The starting design was an antibody Fv, a heavy chain (HC) paired with a light chain (LC), modelled against a glutathione peroxidase from Nitrobacteraceae, or possibly one domain of it.

Target sequence: MSDELPDRLSTDPRSPYYDAKLLERDIGIRFKGVEKTNVEEYCVSEGWVRMSVGSAKDRHGNPVTMKFSGPVEPYFKS

Starting design: VH: EVQLQESGTELVKPGASVKISCKASGYNITDDPMHWVKQRPEQGLEWIGYIHLKKREIKYNEKFKVKATLTADQSSSTAYMQLNSLTSEDSAVYFCKREDLLGPEYDYWGQGTTLTVSS VL: DIELTQSPSSLSASLGGKVTITCKASQDIKIFLGWYQHKPGKGPRLLIHYSSYSVPGIPSRFRGSGSGRDYSFSISNLEGGDIATYYCLQTLYGDTFGGGTKLEIK

Modelled complex:
């Protein structure tokens, strides 16, 4: 049956936009036309991705991330 | 509509204690650390410490470890800083601040509380 | 304890010019450094996050760079509204503000 990716999806289990079943699928993200592999969250309607920046973690153990504005195209890879 | 509202200006005598409040609205204060910052014109900004209610964690700048006590009350959505044994060196503007490590969209400051310690 | 040495402590520059402010950390702080603008009567405002990442809504003429122990912040095309004191802040463990840089525009 056809599955649609939501407008917004997060890998953070504490987020209201977390969906464990969707995240088991192989999901790709194109941002500004370029595939990105370090995306932690996206929103198509608002036009942004949140990506990890570097490998360091903050004092609370969270990945260091930043929000970047631009066109977002999520897709199932296969 | 995140807002941090601090208590008003305080005039106190040396040797006394004062408790400054910071009421948070628009989010749950247990979600993120609340920081406190001291501002004096010639010394600039100094970090005092933070309280993280969810983790039951309080961290202090060593310089302020004896001077300041941080607490918070989830039911009133209010963070507090008590300053003890006040001297003229404690006269300053004190800010509460939401931690912004998760992103710049968390950059919220209180309006500042002016404390004047005079005899 | 992590020390931040912010330089210079004060600057005077012309409208339309460019200024550069530096912060040197006593140890590697792994891009855990922000740049804040502080105007009297207001709370500070975050301009640059994690060394080089622009905050949404902040003009691109505000720029940051650096890693490890050495960090830079610049403002190009200076405007009168840029008169303020600027601070770096490390957030790796504990927090430390730099000493601040007072900017005047002639």
């Amino acid at each position: 049956m056809s599955d649609e990716l939501p407008d917004r999806l997060s890998t953070d289990p504490r987020s209201p936009y977390y969906d464990a079943k969707l995240l088991e699928r192989d999901i790709g993200i194109r941002f500004k036309g370029v595939e990105k592999t370090n995306v932690e969250e996206y929103c198509v309607s608002e036009g942004w991705v949140r990506m990890s920046v570097g490998s360091a973690k903050d004092r609370h153990g969270n990945p260091v991330t930043m929000k970047f504005s631009g066109p977002v195209e999520p897709y199932f890879k296969s | 509509e995140v807002q941090l509202q601090e208590s008003g200006t305080e005039l106190v005598k040396p040797g006394a204690s004062v408790k400054i409040s910071c009421k948070a609205s628009g989010y749950n204060i247990t979600d993120d650390p609340m920081h406190w910052v001291k501002q004096r014109p010639e010394q600039g900004l100094e970090w005092i410490g933070y309280i993280h209610l969810k983790k039951r964690e309080i961290k202090y700048n060593e310089k302020f470890k004896v001077k300041a006590t941080l607490t918070a009350d989830q039911s009133s959505s209010t963070a507090y800083m008590q300053l003890n044994s006040l001297t003229s060196e404690d006269s300053a503007v004190y800010f509460c601040k939401r931690e912004d490590l998760l992103g710049p969209e968390y950059d919220y400051w209180g309006q500042g509380t002016t404390l004047t310690v005079s005899s | 304890d992590i020390e931040l040495t912010q330089s210079p402590s004060s600057l005077s520059a012309s409208l339309g010019g460019k200024v550069t402010i530096t912060c040197k950390a006593s140890q590697d702080i792994k891009i855990f450094l922000g740049w804040y603008q502080h105007k009297p009567g207001k709370g500070p405002r975050l301009l640059i996050h994690y060394s080089s990442y622009s905050v949404p809504g902040i003009p691109s003429r505000f720029r940051g760079s650096g890693s490890g122990r050495d960090y830079s912040f610049s403002i190009s095309n200076l405007e009168g509204g840029d008169i303020a004191t600027y601070y770096c802040l490390q957030t790796l463990y504990g927090d430390t503000f730099g000493g601040g840089t007072k900017l005047e525009i002639k």

Every structure and outcome here was computed, and no affinity was measured. Numbering runs sequentially along each chain. Binder residues carry HC or LC, and residues without a prefix belong to the target.

The Fv sat across a target loop and the neighboring strands. In that loop, Arg59 formed salt bridges with HC Glu99 and LC Asp95 and hydrogen bonds with the CDR-L3 backbone, while HC Tyr50 lay against Arg59 and His60. From CDR-H3, HC Glu105 paired with Arg50. LC Phe32, LC Tyr50 and LC Tyr53 covered a stretch that included the hydrophobic Val64, Met66 and Phe68. This design served as the first lead.

## Mutant 1: LC Gly94Asp

LC Gly94, in CDR-L3, hydrogen-bonded to Arg59 through its backbone. Swapping it for aspartate was predicted to stabilize the complex, and the mutant became the current lead.

LC Asp94 only grazed Arg59, but the backbone of LC Tyr93 picked up a hydrogen bond to it. Elsewhere, LC His49 lost contact with Met66. With no new salt bridge, the benefit may have come from a resettled loop or from extra negative charge near the arginine.

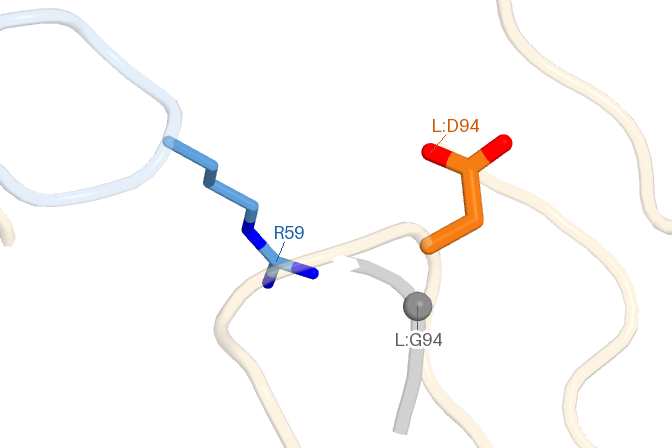
LC Gly94Asp beside Arg59, with the old side chain gray, the new one orange and target residues blue. In every panel, a dashed line is a polar contact in that particular model; the discussion ignores those that don't recur across predictions.

## Mutant 2: LC Tyr50Asp

In CDR-L2, LC Tyr50 rested on Val64 and Met66. Aspartate here was predicted to destabilize the complex severely, so the current lead stood.

The mutant could not be placed on the target with confidence. A short, charged side chain is probably a poor substitute for a broad ring over hydrophobic residues, since it covers little and is costly to strip of water.

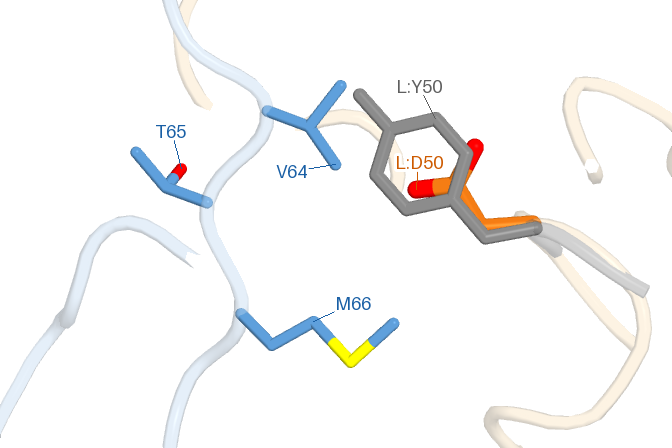
LC Tyr50Asp laid onto the earlier design's pose, with Val64, Thr65 and Met66.

## Mutant 3: LC Tyr53Arg

LC Tyr53, further along CDR-L2, lay against Met66 in the current lead. The swap to arginine brought a large predicted destabilization and was dropped.

No reliable pose emerged. One plausible explanation is that a long, positive side chain sat badly beside a methionine and close to the like charge of Lys67.

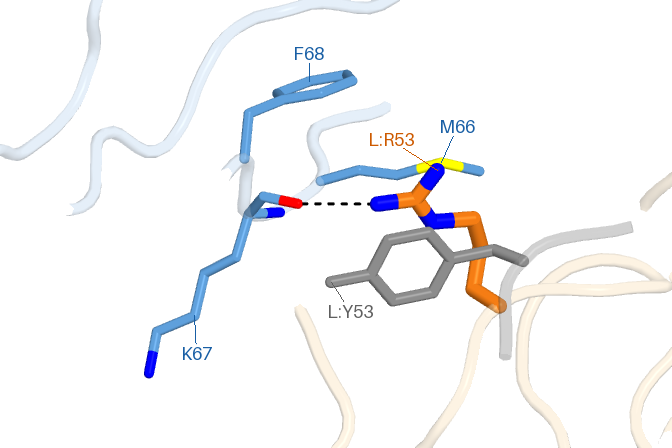
LC Tyr53Arg with Met66, Lys67 and Phe68.

## Mutant 4: HC Tyr106Gly

HC Tyr106 of CDR-H3 made a hydrogen bond to Lys67. Removing its side chain was predicted to destabilize the complex, and the tyrosine stayed.

HC Gly106 had no lasting contact with the target, although LC Tyr53 gained one with Val53. The lost bond may have mattered in this design, but glycine could also have loosened CDR-H3.

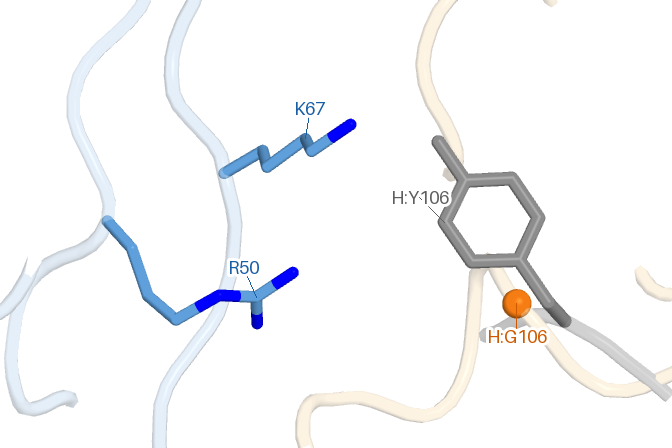
HC Tyr106Gly near Arg50 and Lys67.

## Mutant 5: HC Glu105Pro, HC Tyr106Ile, LC Tyr93Phe

Before these swaps, HC Glu105 formed a salt bridge with Arg50, HC Tyr106 bonded to Lys67, and the LC Tyr93 backbone bonded to Arg59. Together the changes were predicted to destabilize the complex greatly, and none was kept.

The resulting pose was too uncertain to read. Proline is a reasonable suspect, because it removes the acid and constrains the backbone, but its effect cannot be separated from the others.

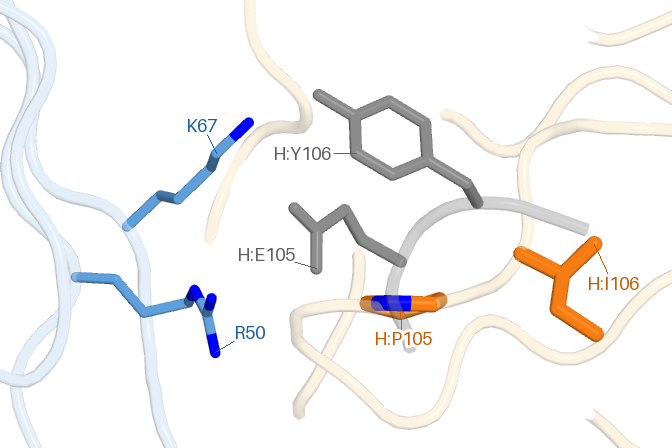
HC Glu105Pro and HC Tyr106Ile with Arg50 and Lys67.

## Mutant 6: LC Tyr50Lys

Lysine replaced LC Tyr50, the ring on Val64 and Met66. The complex was predicted to be far less stable than with the current lead, which remained in place.

As with aspartate, no dependable binding mode was found. That both charges fared badly suggests the problem lay in trading an aromatic face for a charged group of either sign.

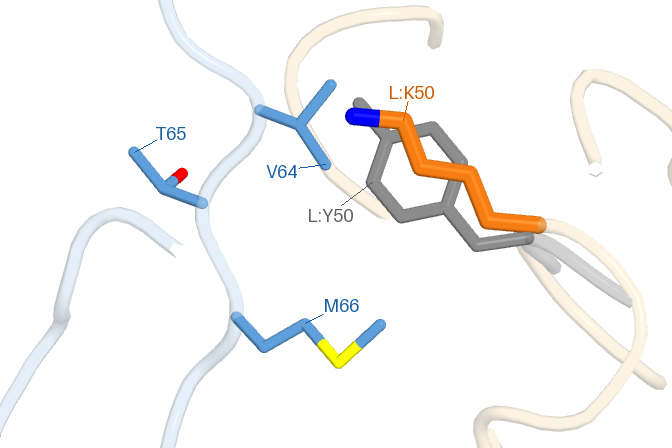
LC Tyr50Lys superimposed on the earlier design's pose, alongside Val64, Thr65 and Met66.

## Mutant 7: LC Tyr53His, LC Thr91Tyr, LC Tyr93Thr

LC Tyr53 contacted Met66, LC Thr91 only brushed Arg59, and LC Tyr93 held Arg59 through its backbone. This combination was predicted to stabilize the complex, and all three swaps passed into the current lead.

LC His53 lay against both Met66 and Phe68 and hydrogen-bonded to the backbone of Lys67. LC Tyr91 remained marginal to Arg59, and LC Thr93 preserved the backbone bond. The visible change was at the histidine, but the gain can only be credited to the set.

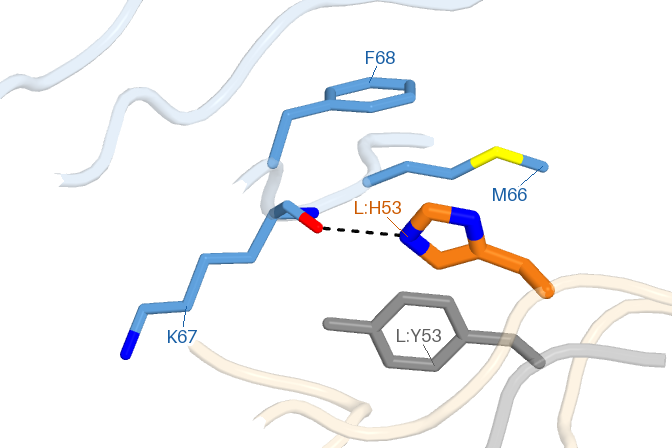
LC Tyr53His among Met66, Lys67 and Phe68.

## Mutant 8: LC Phe32His

LC Phe32, in CDR-L1, nestled against Asp58 and Val64. Histidine in its place was predicted to destabilize the complex and was not carried forward.

LC His32 made a hydrogen bond to the Lys57 backbone but gave up the earlier packing. The new bond apparently did not repay the loss of a larger, more hydrophobic ring against Val64.

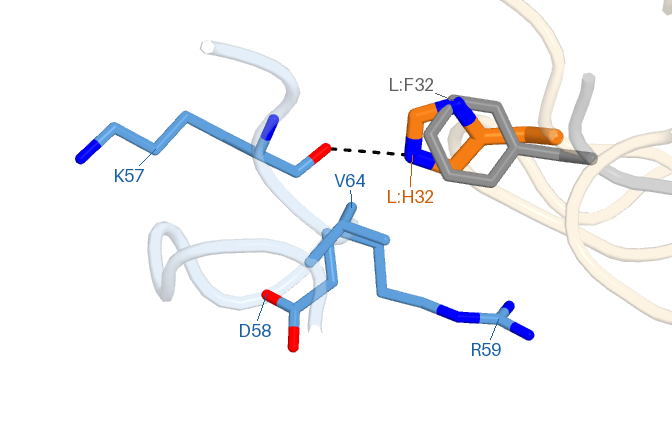
LC Phe32His with Lys57, Asp58, Arg59 and Val64.

## Mutant 9: HC His35Asp, HC Leu101Ile, LC Tyr50His

HC His35 sat at the fringe of Arg59, HC Leu101 leaned on His60, and LC Tyr50 covered Val64 and Met66. A steep loss of stability was predicted when all were swapped, leaving the current lead unchanged.

There was no trustworthy pose to inspect. Losing LC Tyr50 could have been enough, given the earlier mutants, though either HC swap may have contributed.

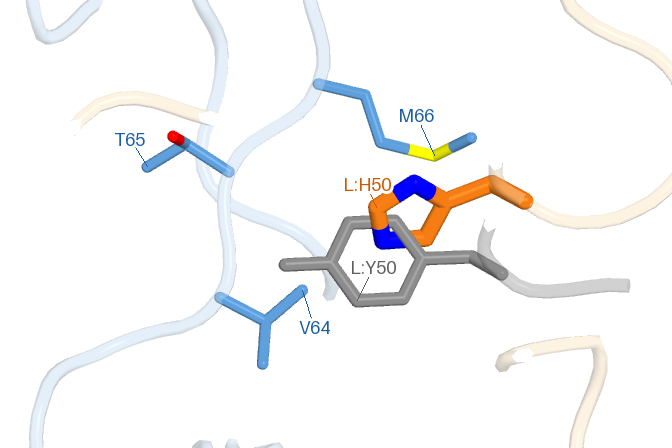
LC Tyr50His beside Val64, Thr65 and Met66.

## Mutant 10: HC Gly103Glu

HC Gly103, in CDR-H3, made only glancing contact with Arg50. Glutamate was predicted to stabilize the complex, and this mutant took over as the current lead.

HC Glu103 formed salt bridges with Arg8, Arg50 and Lys67, while the backbone bond from HC Leu102 to Arg50 disappeared. These basic residues are distant in sequence but gather on the target's strands. Placing a carboxylate among them, where there had been no side chain, probably outweighed the lost bond.

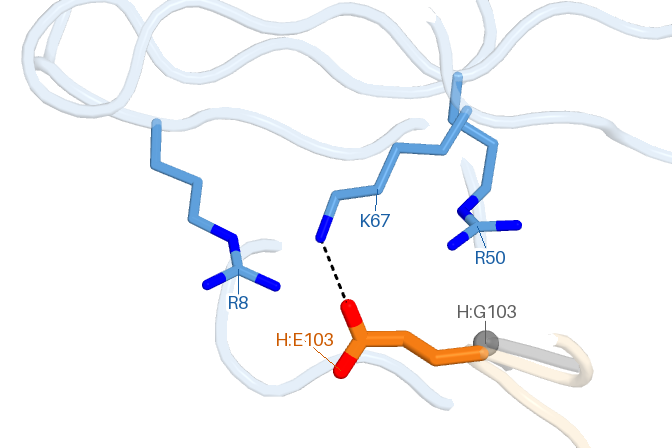
HC Gly103Glu with Arg8, Arg50 and Lys67.

## Mutant 11: LC Tyr91Ser

LC Tyr91 had little contact with Arg59. Shrinking it to serine left predicted stability about the same, and the current lead kept its tyrosine.

LC Ser91 was equally peripheral. Such tolerance of a large change in size suggests that this side chain contributed little to the interface.

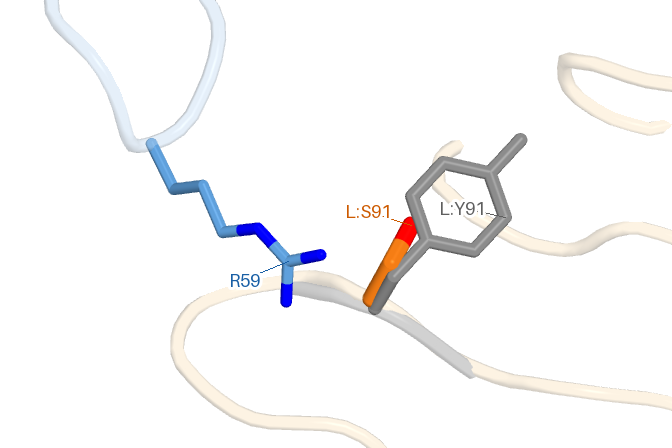
LC Tyr91Ser near Arg59.

## Mutant 12: HC Tyr106Asp, LC Ser51Thr, LC His53Gln

HC Tyr106 bonded to Lys67, and LC Ser51 had no persistent target contact. LC His53 touched Met66 and Phe68 and bonded to the Lys67 backbone. The swaps were predicted neither to stabilize nor to destabilize the complex appreciably, and they were not adopted.

HC Asp106 and LC Thr51 made no regular contact, and LC Gln53 retained only Met66. The contacts do not explain why these losses cost so little. Perhaps HC Glu103, now paired with Lys67, made the other bonds there dispensable, or aspartate supported the loop better than glycine had.

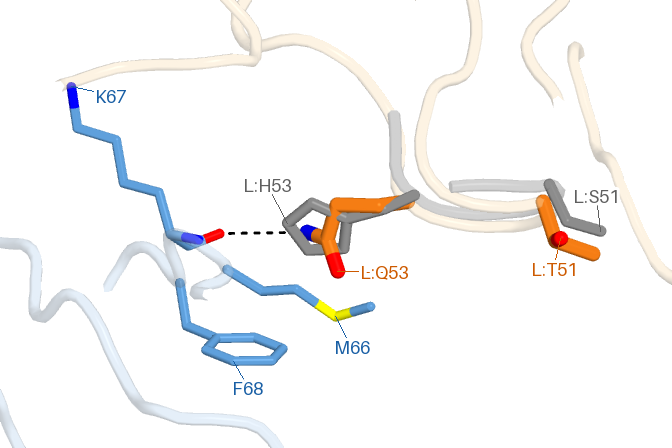
LC His53Gln and LC Ser51Thr with Met66, Lys67 and Phe68.

## Mutant 13: LC Phe32Tyr

This swap added a hydroxyl to LC Phe32, which packed against Asp58 and Val64. Predicted stability hardly moved, so phenylalanine was retained.

LC Tyr32 bonded to the Lys57 backbone, as histidine had, and likewise lost Asp58, but it stayed against Val64. The comparison suggests that covering the valine mattered more than gaining the hydrogen bond.

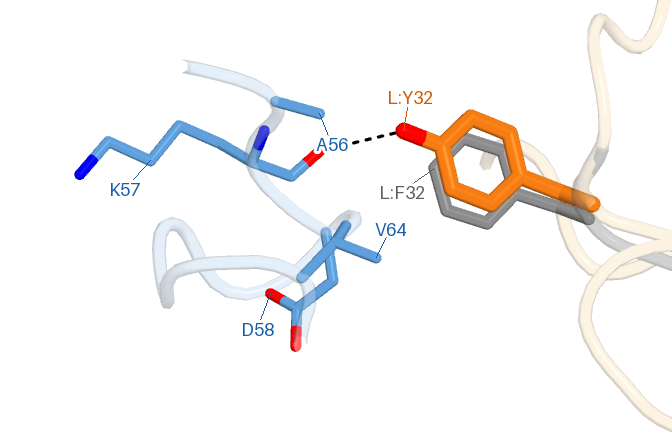
LC Phe32Tyr with Ala56, Lys57, Asp58 and Val64.

## Mutant 14: LC Tyr50Arg

LC Tyr50, still seated on Val64 and Met66, was swapped for arginine. This was predicted to destabilize the complex sharply, and the current lead held.

Here the pose could be read. LC Arg50 touched Met66 and hydrogen-bonded to the Thr65 backbone, but no longer covered Val64. HC Tyr106 lost its bond to Lys67, while HC Tyr50 gained packing against His60. Even with a new hydrogen bond, a flexible charged side chain seemed unable to replace the ring.

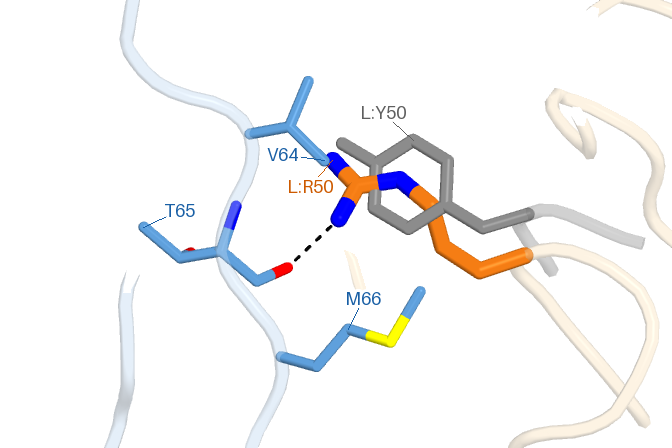
LC Tyr50Arg with Val64, Thr65 and Met66.

## Mutant 15: LC Leu92Ile

LC Leu92, in CDR-L3, scarcely reached Arg59. With isoleucine the complex was predicted to be about as stable as before, and the swap was set aside.

LC Ile92 was just as marginal, so moving a branch in the side chain probably changed little that the target encountered.

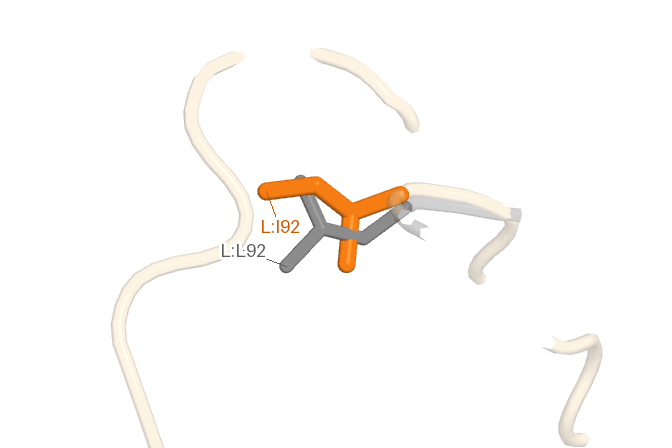
LC Leu92Ile, with no target residue near enough to be drawn.

## Mutant 16: HC Glu99Asp, LC Tyr91Phe, LC Thr93Leu

HC Glu99 formed a salt bridge with Arg59 and both bonded to and packed against His60. LC Tyr91 skimmed Arg59, and the LC Thr93 backbone bonded to it. The prediction for this mutant was a major destabilization, and it was discarded.

Its position on the target was unresolved. Aspartate keeps the charge but is a methylene shorter, and may have fallen short of Arg59 and His60. That remains an inference, since the LC swaps came with it.

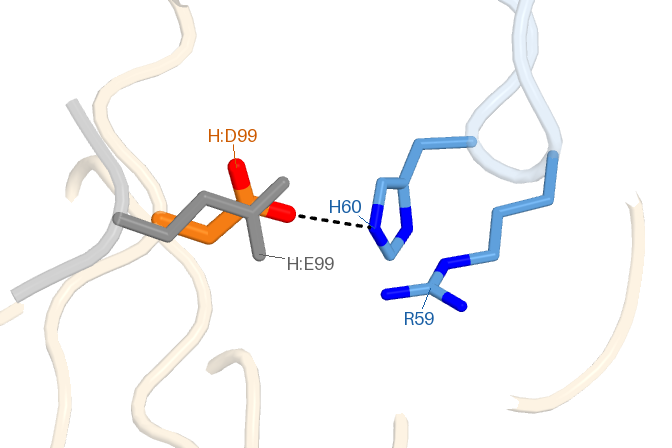
HC Glu99Asp beside Arg59 and His60.

## Mutant 17: LC His53Tyr

LC His53, which contacted Met66, Phe68 and the Lys67 backbone, reverted to the original tyrosine. No real change in stability was predicted, and histidine remained in the current lead.

LC Tyr53 kept the Met66 packing and the backbone bond but lost Phe68. Histidine was therefore unlikely to be essential in this background, which cautions against assigning it the gain in mutant 7.

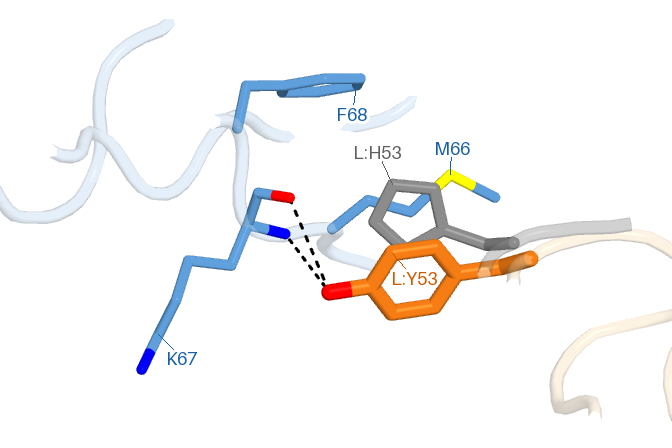
LC His53Tyr with Met66, Lys67 and Phe68.

## Mutant 18: HC Tyr50Leu, HC Glu103Asp, LC Tyr50Lys

HC Tyr50 lightly touched His60, HC Glu103 bridged Arg8, Arg50 and Lys67, and LC Tyr50 lay over Val64 and Met66. Swapping them was predicted to destabilize the complex heavily, and the current lead was kept.

No convincing pose was obtained. LC Tyr50Lys had already been very damaging alone, so this mutant said little about either HC swap.

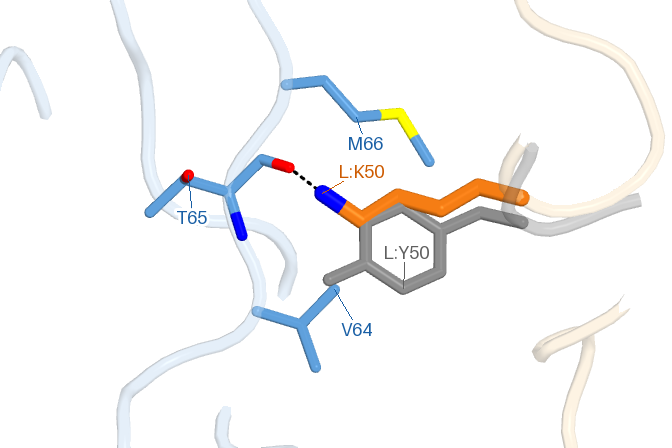
LC Tyr50Lys next to Val64, Thr65 and Met66.

## The final design

The best design overall was mutant 10, carrying HC Gly103Glu, LC Tyr53His, LC Thr91Tyr, LC Tyr93Thr and LC Gly94Asp. It was predicted to form a far more stable complex than the start, with moderate confidence in the modelled interface.

Final design: VH: EVQLQESGTELVKPGASVKISCKASGYNITDDPMHWVKQRPEQGLEWIGYIHLKKREIKYNEKFKVKATLTADQSSSTAYMQLNSLTSEDSAVYFCKREDLLEPEYDYWGQGTTLTVSS VL: DIELTQSPSSLSASLGGKVTITCKASQDIKIFLGWYQHKPGKGPRLLIHYSSHSVPGIPSRFRGSGSGRDYSFSISNLEGGDIATYYCLQYLTDDTFGGGTKLEIK

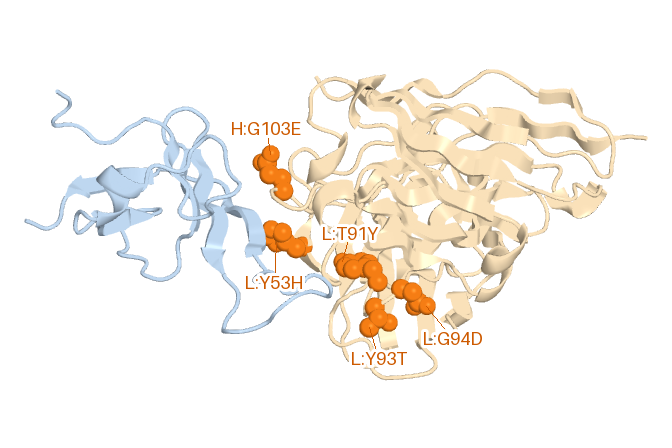
The whole final complex, with the target pale blue, the binder pale orange and side chains that differ from the start as orange spheres.

## What the target wants

The predictions favored acids facing the target's basic residues. The clearest case was HC Glu103 among Arg8, Arg50 and Lys67, with HC Glu105 also pairing with Arg50. Arg59 was held by HC Glu99, LC Asp95 and the LC Thr93 backbone, and aspartate was preferred to glycine at LC 94. Shortening HC Glu99 or HC Glu103, or replacing HC Glu105, looked risky, but these swaps were only tested alongside others.

Over Val64 and Met66, the predictions favored large aromatic rings: tyrosine at LC 50 and phenylalanine or tyrosine at LC 32. LC 53 accepted histidine, tyrosine and, in combination, glutamine, while LC 91 and LC 92 tolerated the single swaps tried. They disfavored a charge of either sign at LC 50, arginine at LC 53, glycine at HC 106, and giving up packing on Val64 in exchange for a hydrogen bond to the target's backbone.